A protein surface that sets charged side chains beside small nonpolar ones poses a double problem: a binder must cover the nonpolar patch closely while leaving each charge a partner or access to water. This site, on a glyoxalase-like domain-containing protein from Mycobacteriales, presented such a mixture to a 112-residue nanobody. All structures and outcomes described here were computed, and none was confirmed by experiment.

Target sequence: MAGISARRVVVALDCPNARELAEFYASMLGWRIHDGENPDWVDVLPPEGESGALALACQTVPDFRAPTWPDGPVPTQVHLDFHVNSIADAEPTVLAAVARRHDHQPSQDGRFVVYLDPVGHPFCLCEE

Starting nanobody, numbered sequentially along its chain: EVQLVESGGGLVQAGGSLRLSCVASGIDIDYKLMAWYRQPPGNERDWVATILSSRTYYADSVKGRFTVSRDNAKNTLYLQMNSLEPEDTATYYCWDPRNNIWGQGTLVTVSS

A model of the two together, with the target as the first chain:
């Protein structure tokens, strides 16, 4: 047993403007935004009443540089996978929230699709 | 209660211009991701344009002719439509994706 008792895990995404990127993820997921005291940190929280220890946050950093995955000078170190029942059903919402498909798609059978968020972080929709 | 109300539609000749308005109440649209869609007669809704903070995005069919903007003081989203074509005939809707709220729509008819 011997672990910390964490009530929540937050995945923070660096970006040029915390509120702007938070609005993207909140819109894509139907999640809530919480502004705290620091305008350079904006939480993106699951809908009220949904259980789960995971939340997102967006953090303003100076001199943000988008990842250049799969190749290039700014390698991706962490990314998000969103598991959905159907990529085809979810994709219209993802694109309407102004994500775009990545040019490089490793999945040959279409079981996951790689997208870029508005500031260039790659993320996936995955079936399963 | 969040409401979106579109206005500004009407009949216009090809080559003409219209500006649509979407007045929001119950939410503050500052910085929000907001979108315009249109539904041509007998067809499904098609994405037209999205605004996120100061960034704007457009469907290829309207790029260069349409401009989305917002006035935060009036809590209003705009769609300026120039060089209208008969194919632009549709009911135009604004959309708040986070709350999944649509307006009731405003009809634009472009005559040849």
């Amino acid at each position: 047993m011997a672990g910390i008792s964490a009530r929540r895990v937050v995945v923070a995404l660096d970006c040029p403007n915390a509120r702007e990127l938070a609005e993207f993820y909140a819109s894509m997921l139907g999640w809530r935004i919480h502004d705290g005291e620091n305008p350079d940190w904006v939480d993106v929280l699951p809908p009220e009443g949904e259980s789960g220890a995971l939340a997102l946050a967006c953090q303003t950093v100076p001199d943000f540089r988008a990842p250049t995955w799969p190749d290039g000078p700014v390698p991706t170190q962490v990314h998000l996978d969103f598991h959905v029942n159907s990529i085809a059903d979810a994709e219209p919402t993802v694109l309407a929230a102004v994500a775009r498909r990545h040019d490089h798609q490793p999945s040959q059978d279409g079981r996951f699709v790689v997208y870029l968020d508005p500031v260039g972080h790659p993320f996936c929709l995955c079936e399963e | 209660e969040v409401q979106l109300v579109e206005s500004g539609g009407g009949l216009v000749q090809a080559g003409g211009s219209l500006r649509l308005s979407c007045v929001a109440s119950g939410i503050d649209i500052d910085y929000k991701l907001m979108a315009w869609y249109r539904q041509p007669p007998g067809n499904e809704r098609d994405w037209v344009a999205t605004i996120l903070s100061s960034r704007t995005y457009y469907a290829d069919s309207v790029k260069g002719r349409f401009t989305v903007s917002r006035d935060n003081a009036k809590n209003t989203l705009y769609l300026q439509m120039n060089s209208l074509e008969p194919e632009d005939t549709a009911t135009y809707y604004c959309w708040d994706p986070r709350n999944n709220i649509w307006g009731q729509g405003t009809l634009v008819t472009v005559s040849s």

On the target, a helical stretch carried Arg19, Glu20, Glu23, Phe24, Ala26 and Ser27, while Ala96, Ala97, Val98 and Pro118 formed a nonpolar patch. The nanobody's CDR1 met Arg19, Glu23, Ser27 and Ala97. Its CDR2 spanned Glu20, Pro118, Val98 and Ala96, and its CDR3 reached Ala26, Ser27 and Ala96. Each variant was built on the best design so far and compared with it.

L52Q, in CDR2, sharply decreased predicted affinity. The binder's Leu52 had packed against the target's Glu20 and Pro118, whereas the glutamine variant could not be placed reliably. A polar amide was probably costly to bury beside a proline ring.

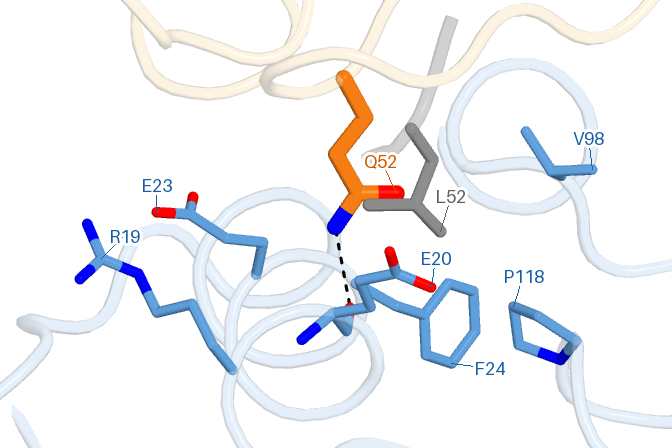
L52Q near the target's Glu20 and Pro118, with the old side chain gray, the new one orange and target residues blue. These views use one predicted model apiece and draw its polar contacts as dashes; the text follows the consensus of the predictions, so the two can differ.

Y31D+L52Q+S53L was predicted to destabilize the complex greatly. The binder's Tyr31 had rested on the target's Arg19, and its Ser53 on Glu20. Aspartate might have paired with the arginine, but no dependable binding mode emerged, and the glutamine swap had already been damaging alone.

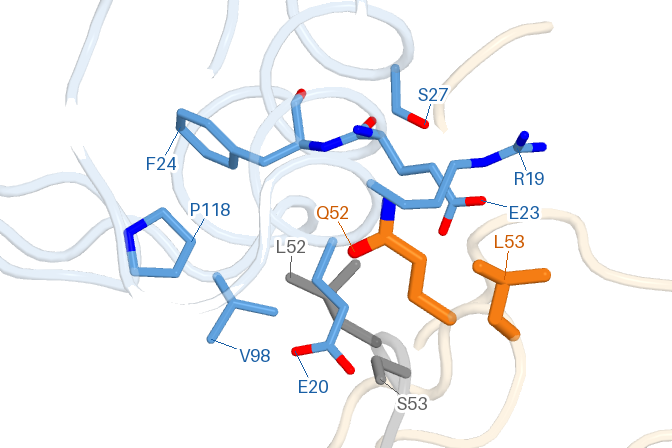
L52Q and S53L beside the target's Arg19, Glu20 and Pro118.

With Y57I, predicted affinity fell steeply. Tyr57 of CDR2 had lain against the target's Val98, and the model found no convincing arrangement with isoleucine. Nonpolar character alone seemed insufficient, perhaps because a branched chain could not reproduce the ring's reach and flat face.

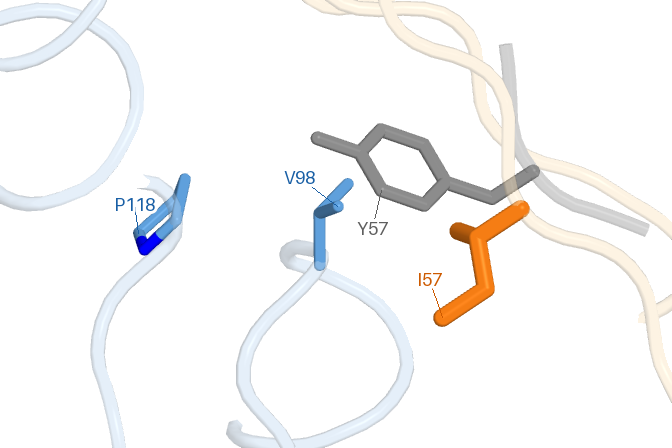
Y57I with the target's Val98 and Pro118.

S53Y+S54N+R55K, all in CDR2, was predicted to stabilize the complex greatly. Where Ser53 had touched only the target's Glu20, Tyr53 packed along Asn17, Arg19 and Glu20 and hydrogen-bonded to Asn17. Lys55 kept the arginine's salt bridge to Glu20 but lost its hydrogen bond to the Pro118 backbone. Asn54 made no lasting contact, where serine had grazed Glu20.

Elsewhere, the binder's Tyr31 reached the target's Glu23, Leu52 reached Phe24, and Arg98 hydrogen-bonded to the backbone of target Trp31. The broader coverage by Tyr53 plausibly helped, although no swap was tested separately. All three were carried forward in the new best design so far.

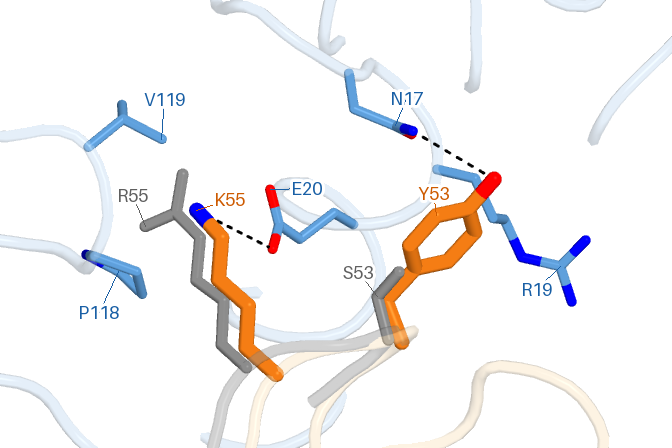
S53Y and R55K with the target's Asn17, Arg19, Glu20 and Pro118.

L33I, in CDR1, caused a large decrease in predicted affinity. The binder's Leu33 had sat against the target's Ser27 and Ala97, and its isomer left the binding geometry uncertain. Moving the branch closer to the backbone may have spoiled a close fit.

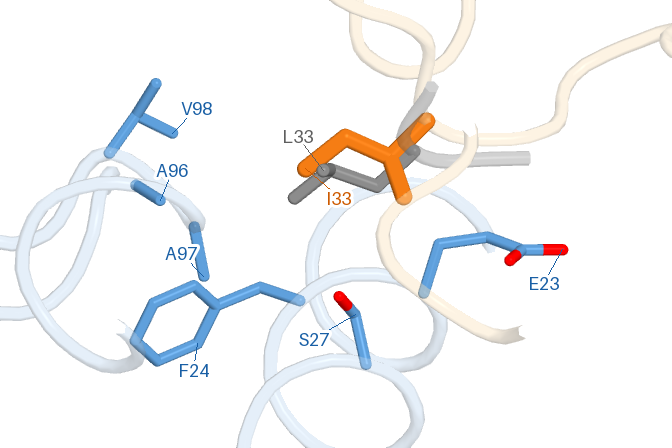
L33I near the target's Ser27 and Ala97.

L33F was predicted to destabilize the complex severely. No trustworthy structure showed how the ring would replace leucine against the target's Ser27 and Ala97. With such small side chains, the helices probably lay close to the binder and left little room for extra bulk.

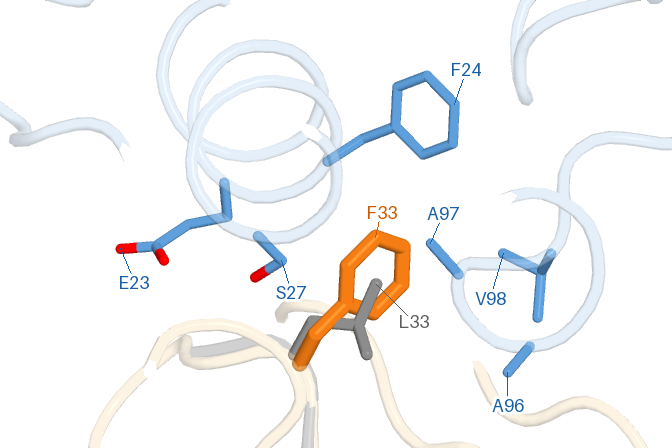
L33F with the target's Phe24, Ser27 and Ala97.

For Y31R+L33Y+Y53W, predicted affinity dropped far below that of the best design so far, and the placement was unreliable. The variant put a positive charge where tyrosine had met the target's Arg19 and Glu23, put another ring at binder position 33, and removed the hydroxyl available to target Asn17. Any of these could have contributed.

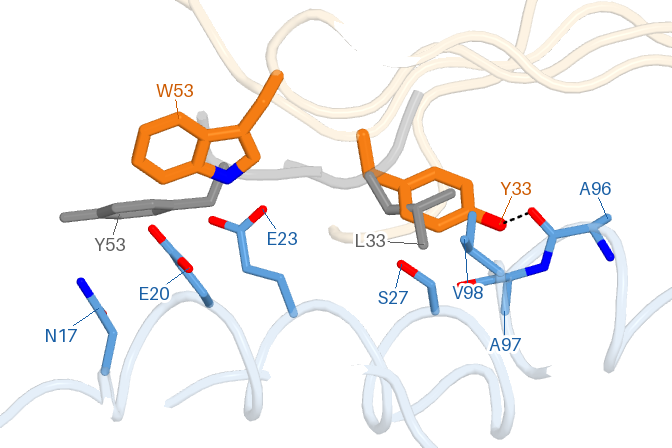
L33Y and Y53W with the target's Asn17, Glu20, Ser27 and Ala97.

R98K, in CDR3, greatly decreased predicted affinity. The binder's Arg98 had packed on the target's Ala26, Gly30 and Trp31 and hydrogen-bonded to the Trp31 backbone. Lysine only brushed that region. Since the charge was unchanged, the loss suggested a role for arginine's longer reach and flat guanidinium group.

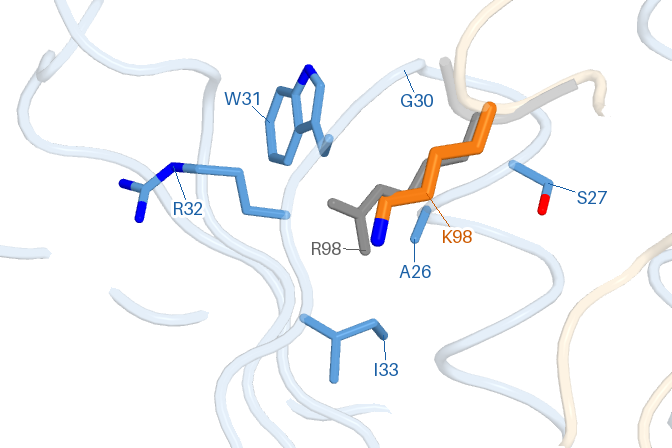
R98K beside the target's Ala26, Gly30 and Trp31.

K32M+Y53N+Y57V was predicted to be strongly destabilizing and gave no credible binding mode. The binder's Lys32 had only skimmed the target's Glu23, but the other swaps removed the rings covering Asn17, Arg19 and Val98. Valine at position 57 may have shared the shortcoming of isoleucine.

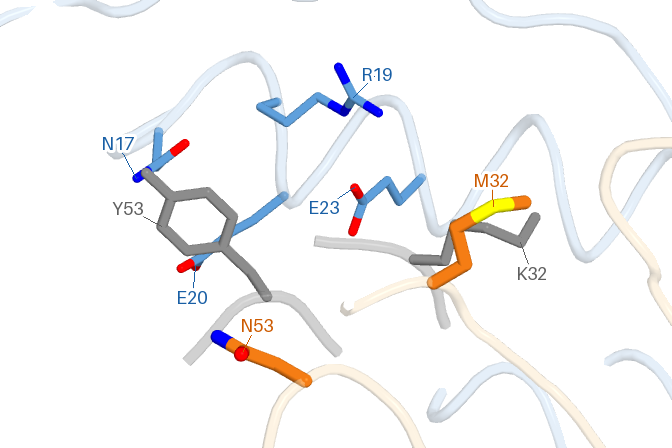
Y53N and K32M near the target's Asn17, Arg19, Glu20 and Glu23.

Y31H, in CDR1, increased predicted affinity. The binder's tyrosine had packed on the target's Arg19 and Glu23, and histidine kept only Arg19. Framework Trp47 gained contact with target Ala96 as the binder's Trp95 lost it, and Arg98 gave up its backbone hydrogen bond. The smaller ring may have let the nanobody settle differently, but the contacts did not clearly explain the gain. His31 was retained in the best design so far.

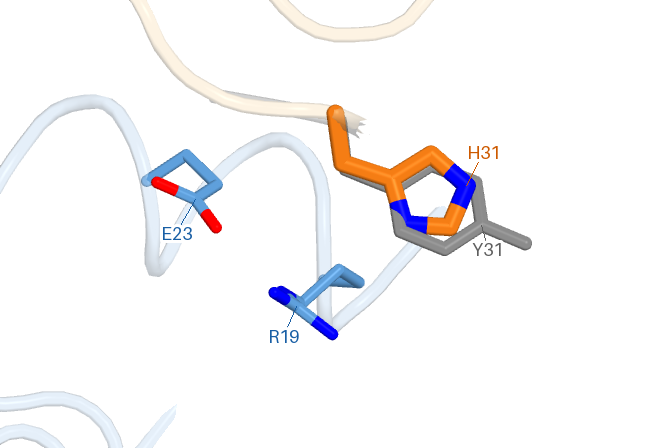
Y31H with the target's Arg19 and Glu23.

Predicted affinity decreased sharply with L33I+K55L+Y57H, whose position on the target remained doubtful. Besides repeating the unfavorable isoleucine, it removed the charge that paired with the target's Glu20 and shrank the ring over Val98. The cost of losing the salt bridge could not be separated from the rest.

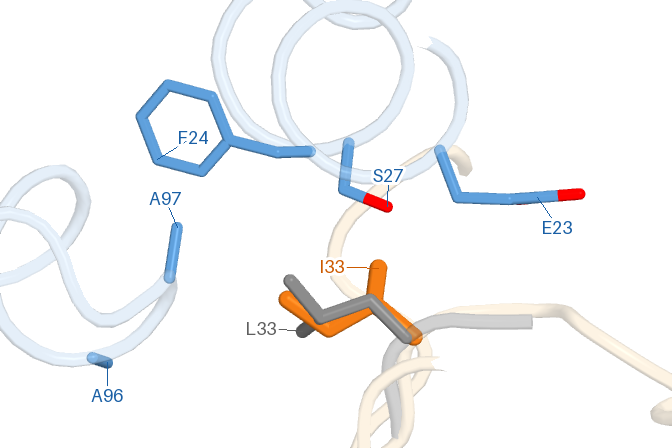
L33I near the target's Ser27 and Ala97, with the variant laid onto the earlier design's pose.

H31F+P97G+R98F was predicted to destabilize the complex heavily. The binder's His31 had contacted the target's Arg19, Pro97 had met Ser27, and Arg98 had covered Ala26, Ser27 and Gly30. The new contacts could not be established. Glycine may have loosened CDR3, while phenylalanine lacked arginine's polar tip.

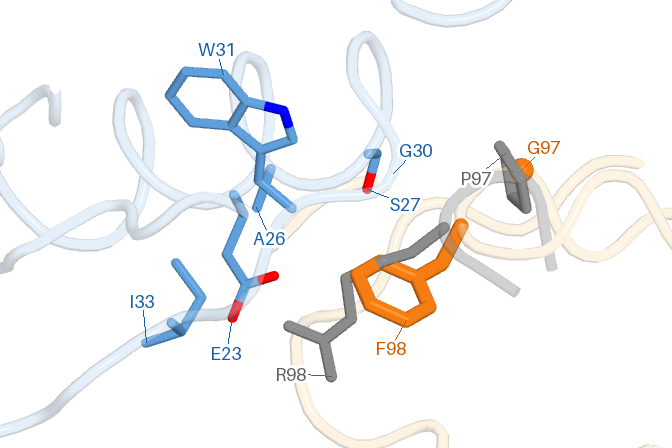
R98F and P97G with the target's Ala26, Ser27 and Gly30.

I29L+K32G+Y57F brought a large fall in predicted affinity, with no well-defined complex. The binder's Ile29 had made no persistent target contact and Lys32 very little, so these swaps may have acted through the shape of CDR1. Phenylalanine kept a ring for the target's Val98, and its share of the loss was unknown.

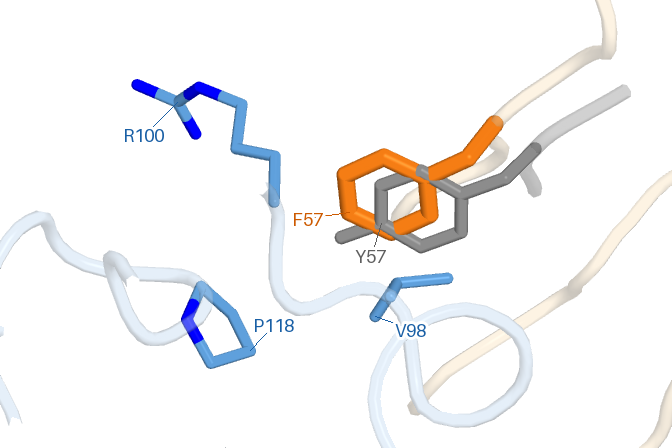
Y57F near the target's Val98, Arg100 and Pro118.

H31G+L33S+P97F left predicted affinity essentially unchanged. The binder's Gly31 only grazed the target's Arg19 and Glu23. Ser33 gave up leucine's contacts with Ser27 and Ala97, instead packing on Glu23 and forming a backbone hydrogen bond with it. Phe97 extended proline's contact with Ser27 to Ala96 and Ala97, so the ring may have filled space that leucine vacated.

Other contacts shifted too: the binder's Leu52 gained the target's Val98, Tyr37 lost Ala96, Tyr53 lost Asn17, and Arg98 traded Gly30 for Ile33 while approaching the like-charged Arg19. Gains and losses apparently balanced, and these swaps were not kept.

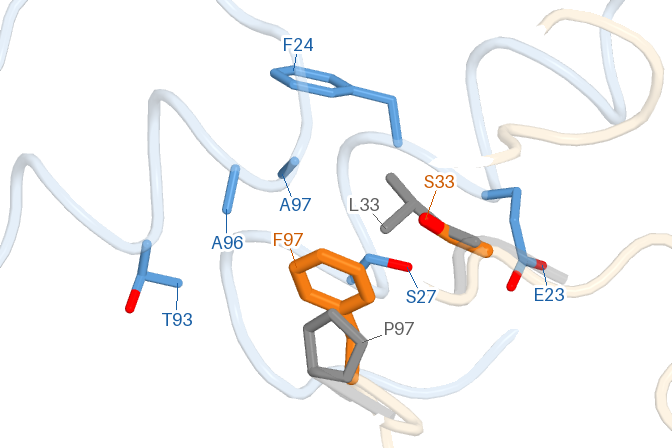
L33S and P97F with the target's Glu23, Ser27, Ala96 and Ala97.

H31K+Y53S+Y57F decreased predicted affinity. The binder's Lys31 still packed on the target's Arg19 but brought a like charge close to it. Ser53 retained only Glu20 from tyrosine's wider footprint, and Leu52 lost Pro118. Phe57 preserved the Val98 contact, which made repulsion and reduced coverage the likelier causes.

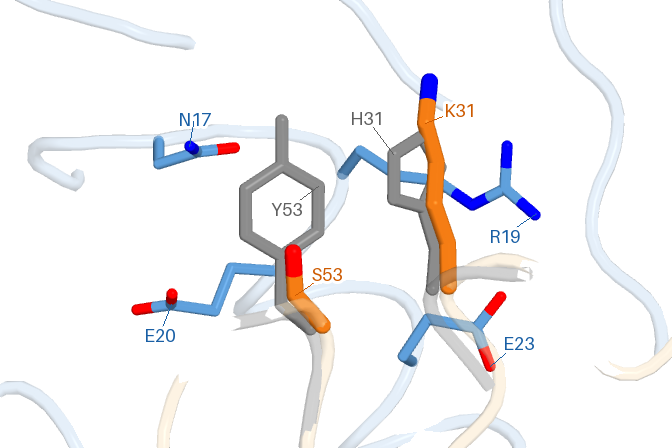
Y53S and H31K with the target's Asn17, Arg19 and Glu20.

L33I+L52I+Y57S was predicted to destabilize the complex markedly and could not be positioned with confidence. The binder's Leu52 had by then been nestled among the target's Glu20, Glu23, Phe24 and Pro118, where an isomer might fit poorly. However, L33I alone had produced a large loss, and the ring over Val98 was also gone.

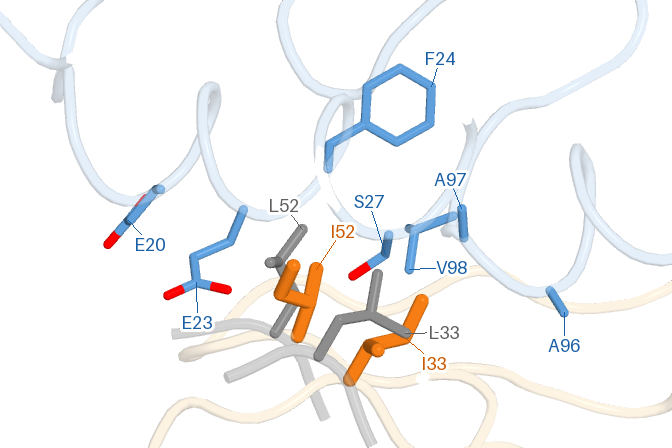
L52I and L33I with the target's Glu20, Phe24, Ser27 and Ala97.

After T50F, in CDR2, predicted affinity decreased drastically. The binder's Thr50 had hydrogen-bonded to the backbone of the target's Ala96 and packed on Val98. Phenylalanine, for which no reliable arrangement was found, lacked the hydroxyl and was probably too large for so close an approach.

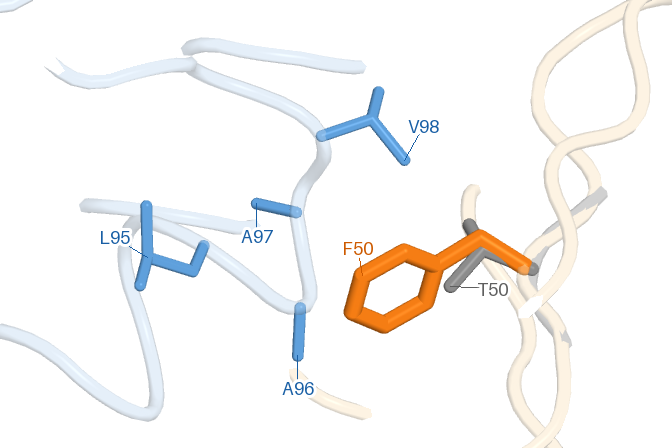
T50F near the target's Ala96 and Val98, with the variant laid onto the earlier design's pose.

H31Y+T50S+P97W was predicted to destabilize the complex greatly, leaving its geometry unresolved. It restored the less favorable tyrosine opposite the target's Arg19, and serine kept threonine's hydroxyl without the methyl that could pack on Val98. Tryptophan may also have crowded target Ser27, since the binder's Leu33 was still present.

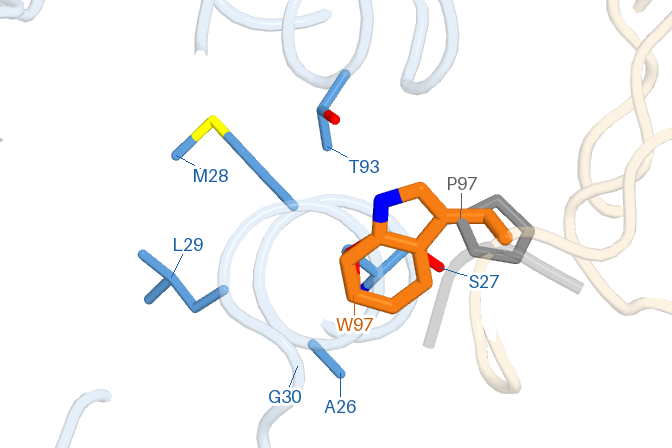
P97W beside the target's Ala26, Ser27 and Thr93.

Y57W produced a large decrease in predicted affinity. Tryptophan packed on the target's Val98 as tyrosine had, but the binder's His31 lost Arg19, Leu52 lost Pro118 and Arg98 lost Gly30. The larger ring seemed to preserve its own contact by displacing the rest of the nanobody.

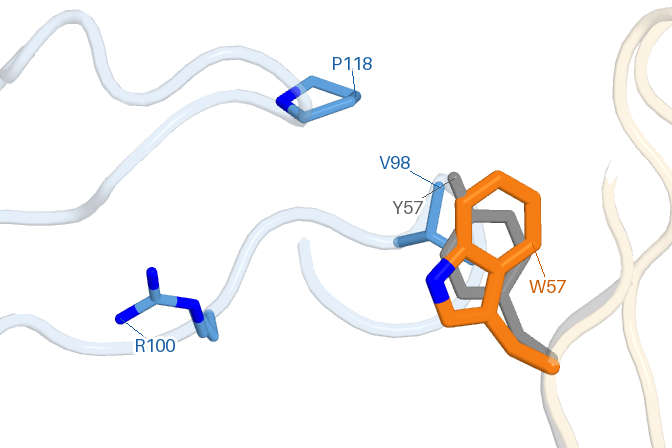
Y57W with the target's Val98, Arg100 and Pro118.

The best design overall carried Y31H+S53Y+S54N+R55K. Its predicted affinity was far higher than that of the starting nanobody, although the modelled interface was only moderately certain.

Final sequence: EVQLVESGGGLVQAGGSLRLSCVASGIDIDHKLMAWYRQPPGNERDWVATILYNKTYYADSVKGRFTVSRDNAKNTLYLQMNSLEPEDTATYYCWDPRNNIWGQGTLVTVSS

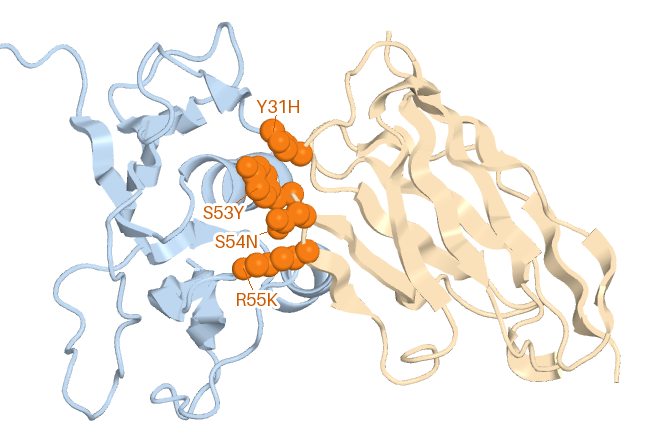
The final complex, with the target pale blue, the binder pale orange and the side chains that differ from the start as orange spheres.

Against this target, the predictions favored closely fitted side chains over the nonpolar surface: the binder's Leu33 against Ser27 and Ala97, Leu52 against Phe24 and Pro118, and Tyr57 against Val98. A small hydroxyl-bearing residue, Thr50, suited the target's Ala96 backbone, with framework Tyr37 and Trp47 packing on that alanine. On the polar side, they preferred histidine to tyrosine at binder position 31, facing Arg19. They also favored Tyr53 across the target's Asn17, Arg19 and Glu20 together with a positive residue at 55 for Glu20, though these were supported only in combination. In CDR3, Pro97 and Arg98 covered the region around the target's Ser27.

The predictions argued against isoleucine or phenylalanine at binder position 33, glutamine at 52, phenylalanine at 50, isoleucine or tryptophan at 57, lysine at 98 and, less certainly, a positive charge facing the target's Arg19. Serine at 33 was tolerated in the company of Gly31 and Phe97, suggesting that neighboring positions could share the packing. Otherwise, shape appeared to matter as much as chemical class, and even conservative swaps carried large predicted costs.